# Designing a nanobody against a bacterial Roadblock/LAMTOR2 domain-containing protein

Target sequence: MNIQKLNGCLEGLRKDLGDGLLASSIVSTDDGQVLVATDRSNTAGATLLNEITASIREGLKTYPVELGQYYYIDVAGNMGILAIPFGDYQWAIVVNKKQVKLGLLLNVVLPNIINAFEDAVVS

Starting nanobody, numbered straight along the chain: EVQLVESGGGLVQPGGSLRLSCAASDYISNFYPTGWYRQAPGKGREFVAAIYYDGFTNYADSVKGRFTISRDNSKNTVYLQMNSLRAEDTAVYYCAARDLDDLSRRYWGQGTQVTVSS

Co-folded model of the target and the binder:
Amino acid sequence: MNIQKLNGCLEGLRKDLGDGLLASSIVSTDDGQVLVATDRSNTAGATLLNEITASIREGLKTYPVELGQYYYIDVAGNMGILAIPFGDYQWAIVVNKKQVKLGLLLNVVLPNIINAFEDAVVS
Amino acid sequence: EVQLVESGGGLVQPGGSLRLSCAASDYISNFYPTGWYRQAPGKGREFVAAIYYDGFTNYADSVKGRFTISRDNSKNTVYLQMNSLRAEDTAVYYCAARDLDDLSRRYWGQGTQVTVSS
């Protein structure tokens, strides 16, 4: 896993979403370190998402079930937040809901970017 | 194997300043990102500051405007200038880096104690 492969994930996402992509980062969940980002000056949301993912996983143990490949947060206003945890890393993605149709995002874009992300992490 | 050695910790009064150093046994500009973390007794380790391979810097909200991270590649050293220190800045400060060619490889120093007390 190197910086070029992770930046390749961000570039692929940009091509898929165009101006509908508001922000994206790949972070380490162990220490909150941002490895790559479209805006490295605004990374507080990425560490918050790590805490949210951990809370979701802890809560799901009581059923029990396990968190799958992603979750999505519908934020009031025009934003949506997509979280893709894999291994010790998480890909955080913020989209403009007016420009990115959710069906296209979840059924077409998401499977491809999950594959690219998992390949980048393991290779 | 990369080794990171922190220095510059100590006892300082509130409002004082300290400069931490992180010396690397290998070429530091090949590592990404180089940063500082801290751990107070009984608490988890938290992010403080990072300097990226291209010189970009980022800070935790709790230290913005008071702390400055910098790098001297000729000395293989990263610095954390800490000004306007507060009691809540008391912690063991750790230097951390990742291999630019394999970001899963993370290196930690052994830590340096910073104590802010009147």

Every structure and every outcome below is a computer prediction, judged at the modelled binding interface; nothing here was measured.

## Step 1: Tyr52 to Val, Leu103 to Asn

My guess is that Tyr52 to Val with Leu103 to Asn greatly weakens binding. In the starting design, CDR2's Tyr52 hydrogen-bonds to the target's Val34 backbone and lies against its Arg40. CDR3's Leu103 nestles among the target's Asn2, Ile3 and Leu6, and its backbone pairs with that of Met1. With both substitutions, the model finds no placement it trusts. Valine cannot make tyrosine's side-chain hydrogen bond, and asparagine is a poor match for a greasy pocket, so either loss may contribute. The starting design remains the incumbent.

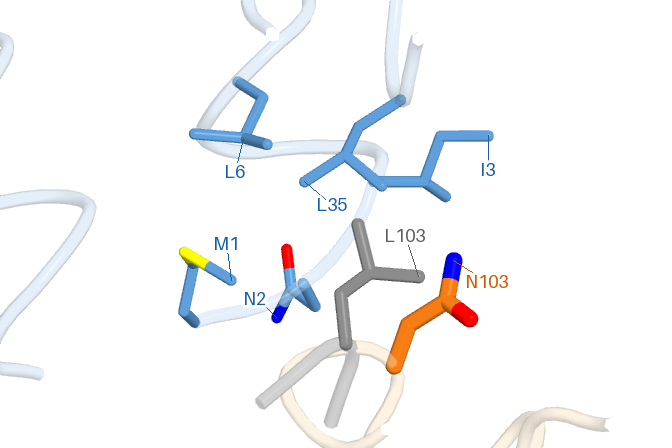
Leu103 to Asn, with the old side chain in gray, the new one in orange and the target's Met1, Asn2, Ile3, Leu6 and Leu35 in blue; the variant is laid onto the earlier design's pose. In every panel, a dashed line is a polar contact in that particular model; the description keeps to bonds found in a majority of the models.

## Step 2: Arg98 to Ser, Leu100 to Tyr

Arg98 to Ser with Leu100 to Tyr: probably a much worse binder. Both residues sit in CDR3. Arg98 forms a salt bridge with the target's Asp31, hydrogen-bonds to Ser28 and Gln33, and rests on Leu35; Leu100 only grazes Asn2 and Ile3. The changed pair leaves the predicted complex without a reliable arrangement. Serine is short and uncharged, so losing the arginine is the likelier problem, though the two substitutions are not separated. The incumbent stays.

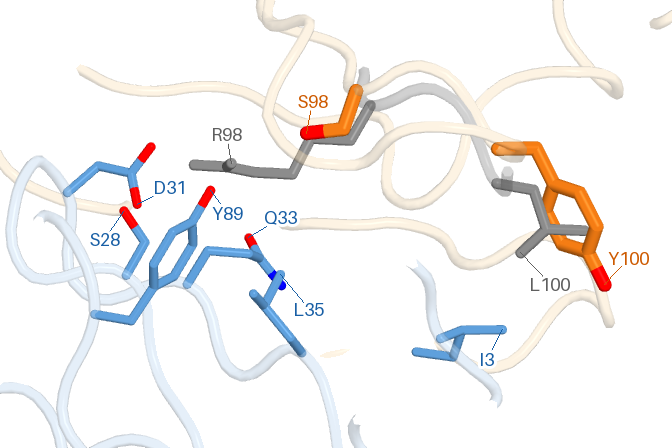
Arg98 to Ser and Leu100 to Tyr, near the target's Ile3, Ser28, Asp31, Gln33, Leu35 and Tyr89.

## Step 3: Arg98 to Ser, Leu100 to Ile

Versus the incumbent, Arg98 to Ser with Leu100 to Ile is predicted to bind far worse. The same arginine contacts are at stake, but position 100 now receives a side chain much like the original leucine. Again the model cannot settle on how the partners meet. Since isoleucine is a mild replacement, the missing positive charge opposite the target's Asp31 is a reasonable suspect. The incumbent is unchanged.

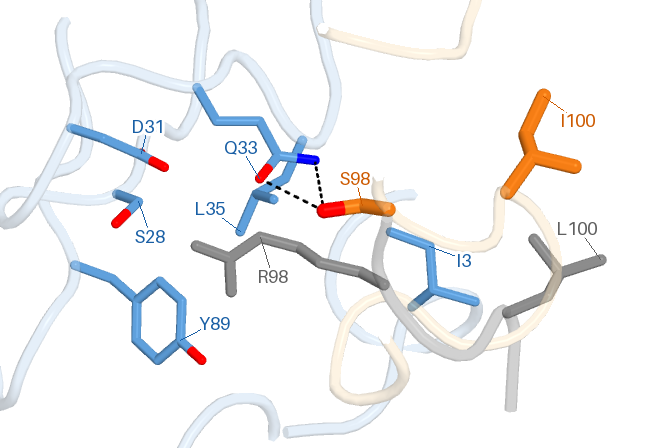
Arg98 to Ser and Leu100 to Ile, near the target's Ile3, Ser28, Asp31, Gln33, Leu35 and Tyr89.

## Step 4: Tyr53 to Ser, Ser104 to Ile

My guess is that Tyr53 to Ser with Ser104 to Ile greatly weakens binding. Tyr53, in CDR2, covers the target's Ile3, while Ser104, in CDR3, has only slight contact with Met1 and Tyr89. After the swap, the predicted interface loses its definition. Serine is too small to cover Ile3 as tyrosine does, which may matter; the bulkier isoleucine at 104 could also be at fault. The incumbent holds.

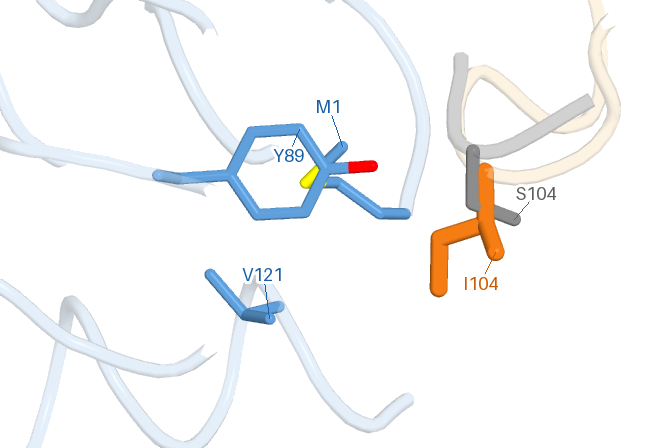
Ser104 to Ile, near the target's Met1, Tyr89 and Val121.

## Step 5: Asp54 to Phe, Asn58 to Tyr, Arg106 to Phe

Asp54 to Phe with Asn58 to Tyr and Arg106 to Phe: probably a much worse binder. In CDR2, Asp54 forms a salt bridge with the target's Arg40 and Asn58 hydrogen-bonds to Thr43. In CDR3, Arg106 forms salt bridges with Asp30 and Asp31. No dependable pose survives the triple change. Phenylalanine carries no charge, so both sets of salt bridges become impossible, a plausible reason for the drop. The incumbent carries on.

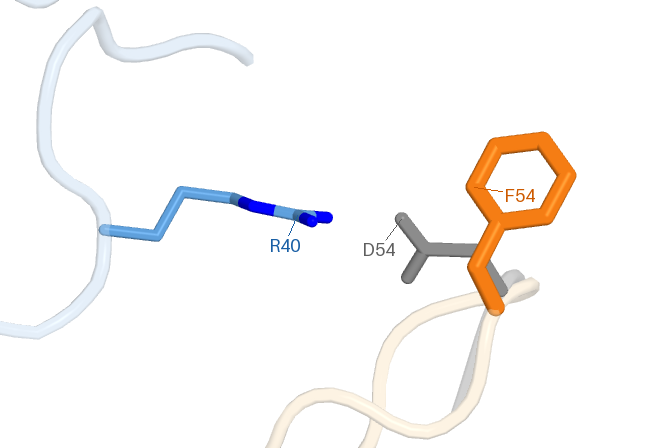
Asp54 to Phe, near the target's Arg40, with the variant laid onto the earlier design's pose.

## Step 6: Tyr32 to Phe, Asp54 to Leu

Versus the incumbent, Tyr32 to Phe with Asp54 to Leu is predicted to bind far worse. CDR1's Tyr32 sits against the target's Ile3 and Leu35 and hydrogen-bonds to the Leu35 backbone; Asp54 pairs with Arg40. The model is left unsure where the binder belongs. Phenylalanine keeps the ring but lacks the hydroxyl, and leucine lacks the charge, so each substitution gives up a polar contact. Which costs more is unknown. The incumbent stays.

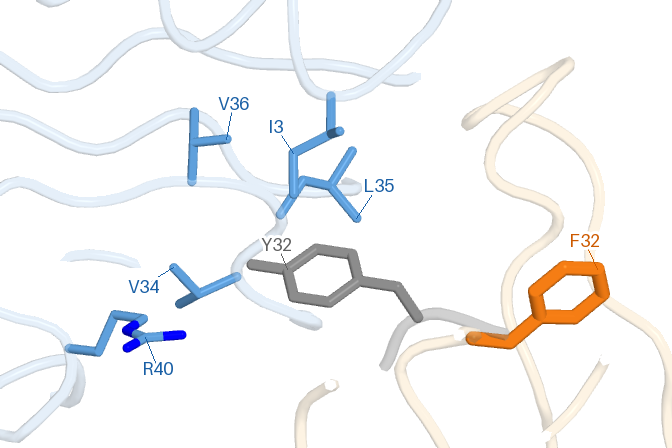
Tyr32 to Phe, near the target's Ile3, Val34, Leu35, Val36 and Arg40, with the variant laid onto the earlier design's pose.

## Step 7: Phe56 to Thr, Leu103 to Gln, Arg106 to His

My guess is that Phe56 to Thr with Leu103 to Gln and Arg106 to His greatly weakens binding. CDR2's Phe56 lies over the target's Arg40 and Ser41, Leu103 fills the greasy patch around Ile3 and Leu6, and Arg106 faces Asp30 and Asp31. The prediction offers no convincing complex. The new side chains are smaller, more polar or less reliably charged, so all three may hurt, but their shares cannot be told apart. The incumbent is kept.

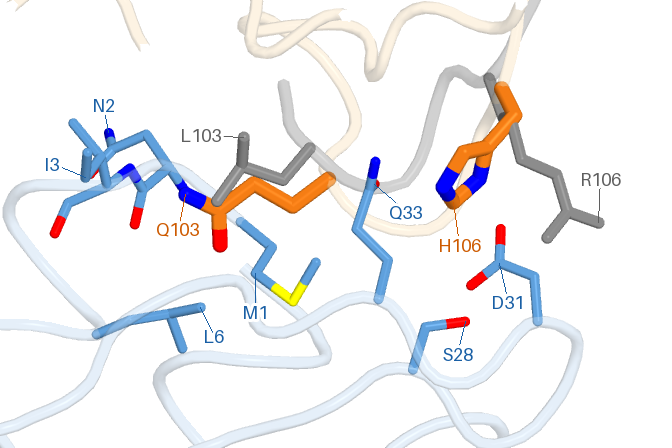
Leu103 to Gln and Arg106 to His, near the target's Met1, Asn2, Ile3, Leu6, Ser28, Asp31 and Gln33, with the variant laid onto the earlier design's pose.

## Step 8: Tyr32 to Trp, Asp101 to Asn

Tyr32 to Trp with Asp101 to Asn: probably a better binder. Trp32 keeps the hydrogen bond to the target's Leu35 backbone and the contact with Ile3, but leans on Arg40 instead of Leu35. In CDR3, residue 101 just brushes Met1 and Asn2 before and after. Tryptophan's large aromatic surface next to arginine may help, though the pair was changed together. Both substitutions are carried forward in the new incumbent.

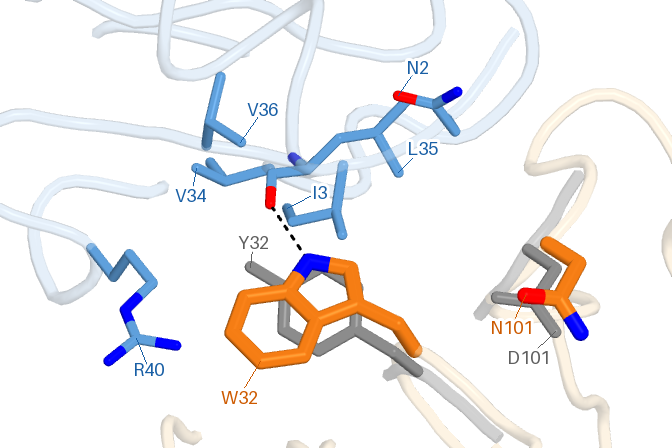
Tyr32 to Trp and Asp101 to Asn, near the target's Asn2, Ile3, Val34, Leu35, Val36 and Arg40.

## Step 9: Leu103 to Ile, Arg106 to Tyr

Versus the incumbent, Leu103 to Ile with Arg106 to Tyr is predicted to bind far worse. Leu103 now touches the target's Asn2, Ile3 and Leu35, still with its backbone bond to Met1, and Arg106 still bridges to Asp30 and Asp31. The new pair yields no trustworthy pose. Isoleucine stays hydrophobic, whereas tyrosine cannot replace arginine's positive charge, which makes position 106 the stronger suspect. The incumbent remains.

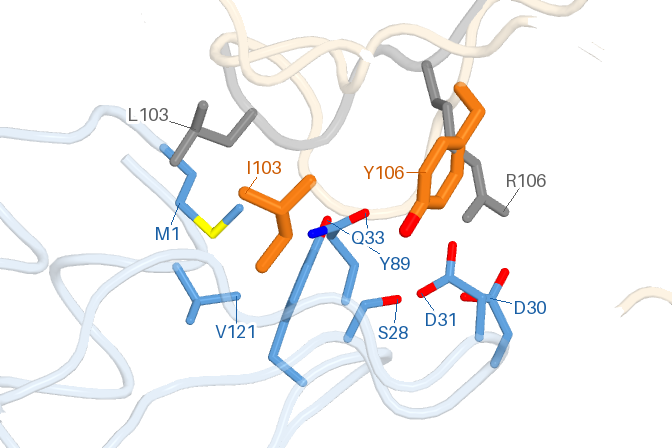
Leu103 to Ile and Arg106 to Tyr, near the target's Met1, Ser28, Asp30, Asp31, Gln33, Tyr89 and Val121, with the variant laid onto the earlier design's pose.

## Step 10: Pro33 to Ala, Arg98 to Tyr

My guess is that Pro33 to Ala with Arg98 to Tyr greatly weakens binding. CDR1's Pro33 rests on the target's Gln33, and Arg98 holds Asp31 and Ser28 while covering Leu35. The modelled complex loses its clear arrangement. Tyrosine offers size and a hydroxyl but no positive charge for Asp31, a likely weakness; alanine's smaller surface may add to it. The incumbent stands.

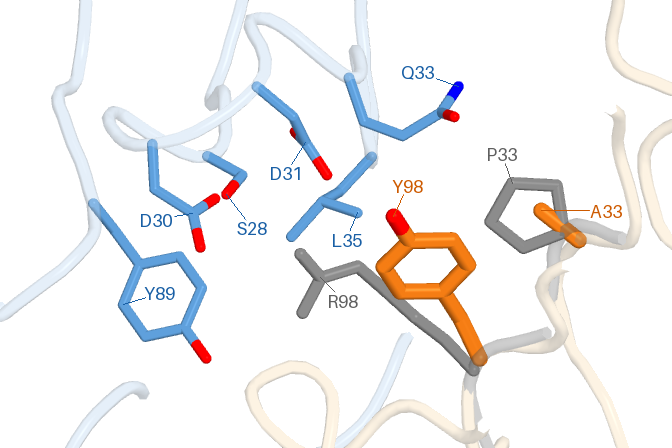
Arg98 to Tyr and Pro33 to Ala, near the target's Ser28, Asp30, Asp31, Gln33, Leu35 and Tyr89, with the variant laid onto the earlier design's pose.

## Step 11: Ala50 to Phe, Arg98 to Ser, Leu100 to Val

Ala50 to Phe with Arg98 to Ser and Leu100 to Val: probably a much worse binder. CDR2's Ala50 has only a light touch on the target's Gln33, Leu100 sits on Ile3, and Arg98 has its usual charged contact with Asp31. The prediction fails to place the partners with confidence. Losing that charge again fits the result, though a bulky phenylalanine at 50 could also disturb the fit. The incumbent is unchanged.

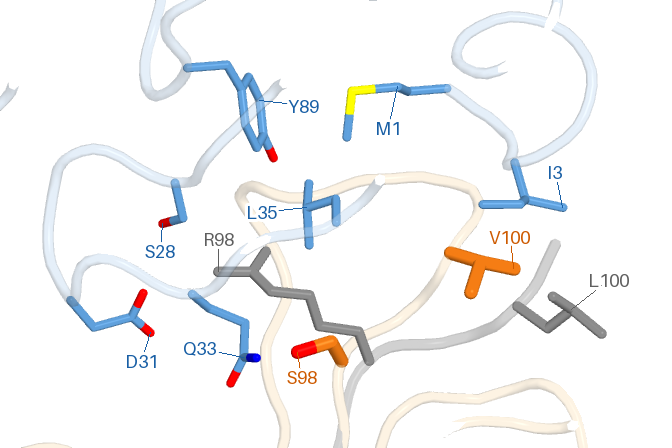
Arg98 to Ser and Leu100 to Val, near the target's Met1, Ile3, Ser28, Asp31, Gln33, Leu35 and Tyr89, with the variant laid onto the earlier design's pose.

## Step 12: Ala50 to Tyr, Asn101 to Leu

Versus the incumbent, Ala50 to Tyr with Asn101 to Leu is predicted to bind worse. Here the pose survives. Tyr50 gains a broad contact with the target's Gln33 and a hydrogen bond to the Val34 backbone, while residue 101 still only brushes Met1 and Asn2. Elsewhere, Arg98 loses its salt bridge with Asp31. That loss may outweigh the gains. The incumbent stays.

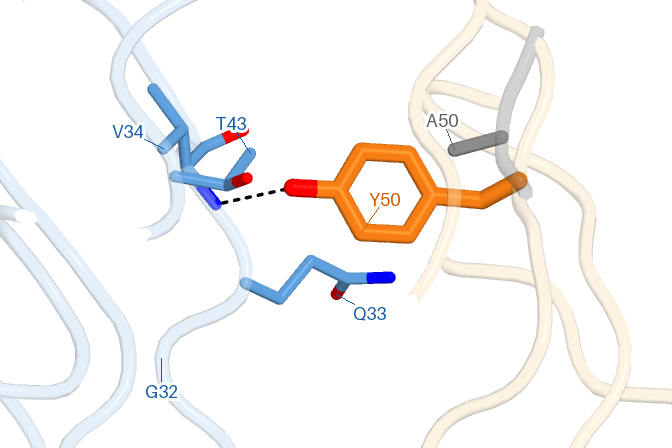
Ala50 to Tyr, near the target's Gly32, Gln33, Val34 and Thr43.

## Step 13: Asp54 to Asn, Asn101 to Glu

My guess is that Asp54 to Asn with Asn101 to Glu greatly weakens binding. Asp54 bridges to the target's Arg40; Asn101 is at the edge, near Met1 and Asn2. Together, the substitutions leave the model without a believable pose. Asparagine is close to aspartate in size but has no charge to offer Arg40, which may explain part of the fall. The effect of glutamate is not isolated. The incumbent holds.

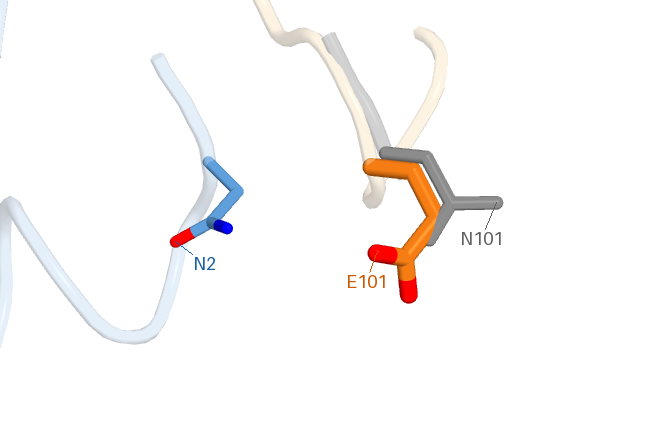
Asn101 to Glu, near the target's Asn2.

## Step 14: Pro33 to Ile, Phe56 to Ile, Asn101 to Asp

Pro33 to Ile with Phe56 to Ile and Asn101 to Asp: probably a better binder. Ile33 keeps its contact with the target's Gln33 and adds Leu35, a sensible match of greasy side chains. Ile56 still covers Arg40 and Ser41, and Asp101 still makes only slight contact. Nearby, Asn58 gains a hydrogen bond to Thr43 and Asp102 one to the Met1 backbone, while Leu103 gives up Asn2. No single substitution can claim the gain yet. All three join the incumbent.

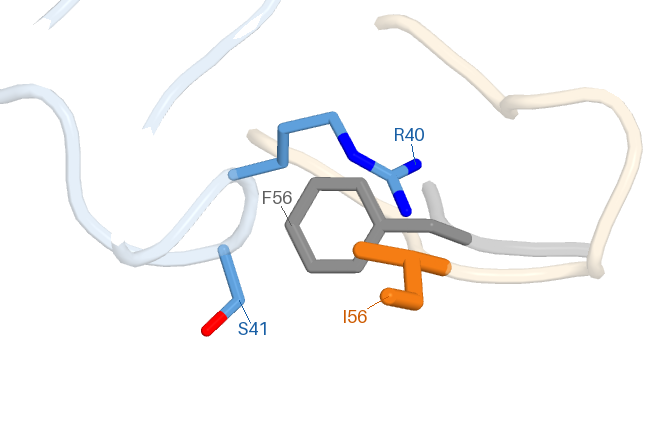
Phe56 to Ile, near the target's Arg40 and Ser41.

## Step 15: Trp32 to Tyr, Ile56 to Phe

Versus the incumbent, Trp32 to Tyr with Ile56 to Phe is predicted to bind better. Both positions return to their starting residues. Tyr32 trades the target's Arg40 for Leu35, keeping Ile3 and the hydrogen bond to the Leu35 backbone; Phe56 covers the same Arg40 and Ser41 as before. Tyr59's backbone gains a hydrogen bond to Thr43, while Asn58 loses its own. The contacts largely balance, so they don't clearly explain the gain. Both substitutions are carried forward.

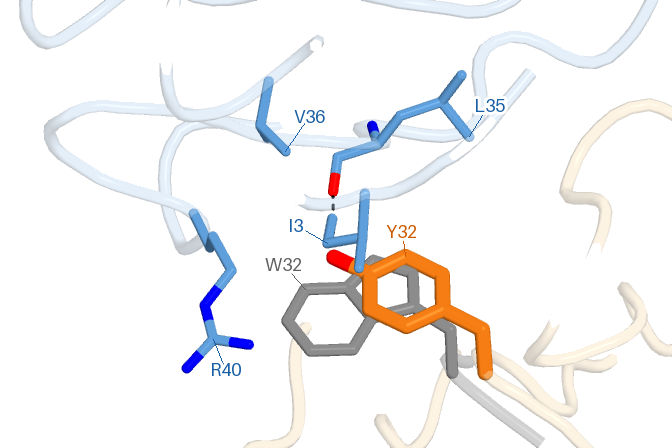
Trp32 to Tyr, near the target's Ile3, Leu35, Val36 and Arg40.

## Step 16: Tyr32 to Leu, Asp101 to Glu

My guess is that Tyr32 to Leu with Asp101 to Glu greatly weakens binding. Leu32 has only faint contact with the target's Ile3 and Leu35 and loses the hydrogen bond to the Leu35 backbone, which a leucine side chain cannot make. Residue 101 remains peripheral. Ile33 also drops Leu35, and the hydrogen bonds from Tyr59 and Asp102 disappear, although Leu103 regains Asn2. Losing tyrosine's ring and hydroxyl is a plausible cause. The incumbent from step 15 stays.

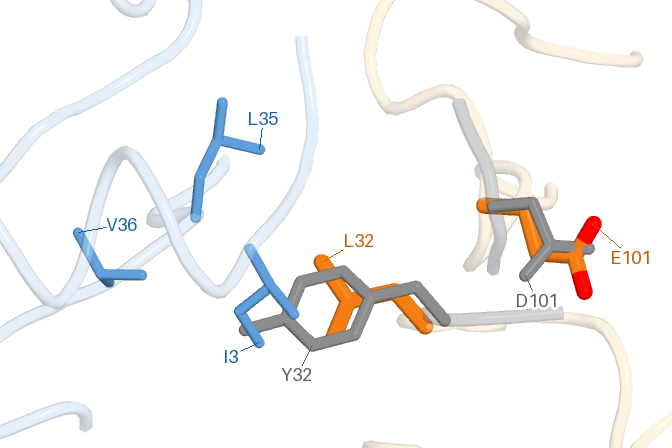
Tyr32 to Leu and Asp101 to Glu, near the target's Ile3, Leu35 and Val36.

## The final design

The best design overall is the one from step 15, predicted to bind far better than the start: EVQLVESGGGLVQPGGSLRLSCAASDYISNFYITGWYRQAPGKGREFVAAIYYDGFTNYADSVKGRFTISRDNSKNTVYLQMNSLRAEDTAVYYCAARDLDDLSRRYWGQGTQVTVSS

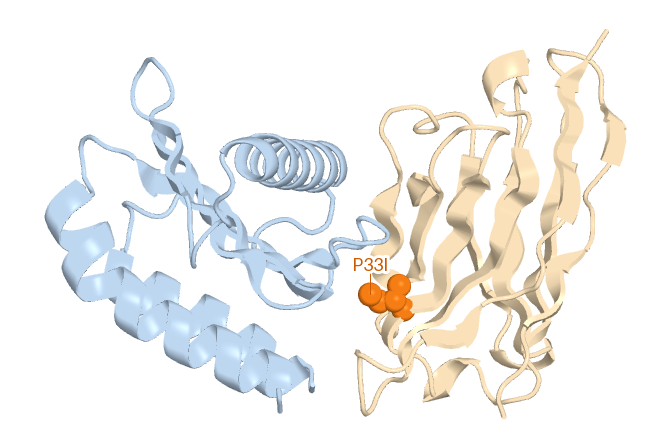
The whole final complex, with the target in pale blue, the binder in pale orange and the side chain that differs from the start, Ile33, as orange spheres.

## What this target wants from a binder

Once the reversals are counted, the final design differs from the start only by Pro33 to Ile. That comparison isolates the substitution, and the predictions strongly favor it: a branched, greasy side chain at 33 suits the target's Gln33 and Leu35.

The rest of the interface is mostly worth preserving. The predictions favor arginine at 98 and 106, facing the target's acidic Asp30 and Asp31, and aspartate at 54, facing Arg40. Every uncharged replacement tried at 98 or 54 came with a large predicted loss, as did phenylalanine, tyrosine and histidine at 106, but always alongside other substitutions.

At 32, an aromatic side chain that can also hydrogen-bond looks best: tyrosine and tryptophan both appear in improved designs, while phenylalanine and leucine appear in much weaker ones. Leucine at 103 suits the greasy patch around Ile3, and its polar replacements fared badly, though even isoleucine did so in company. Position 56 seems to accept phenylalanine or isoleucine over Arg40 and Ser41. Tyrosines at 52 and 53 are sensible to keep, on thinner evidence.

Avoid adding bulk at 50, where both aromatic trials lost ground, and expect little direct contact from 101. Above all, a new contact is a poor bargain if it costs the charged pairing between the binder's Arg98 and the target's Asp31.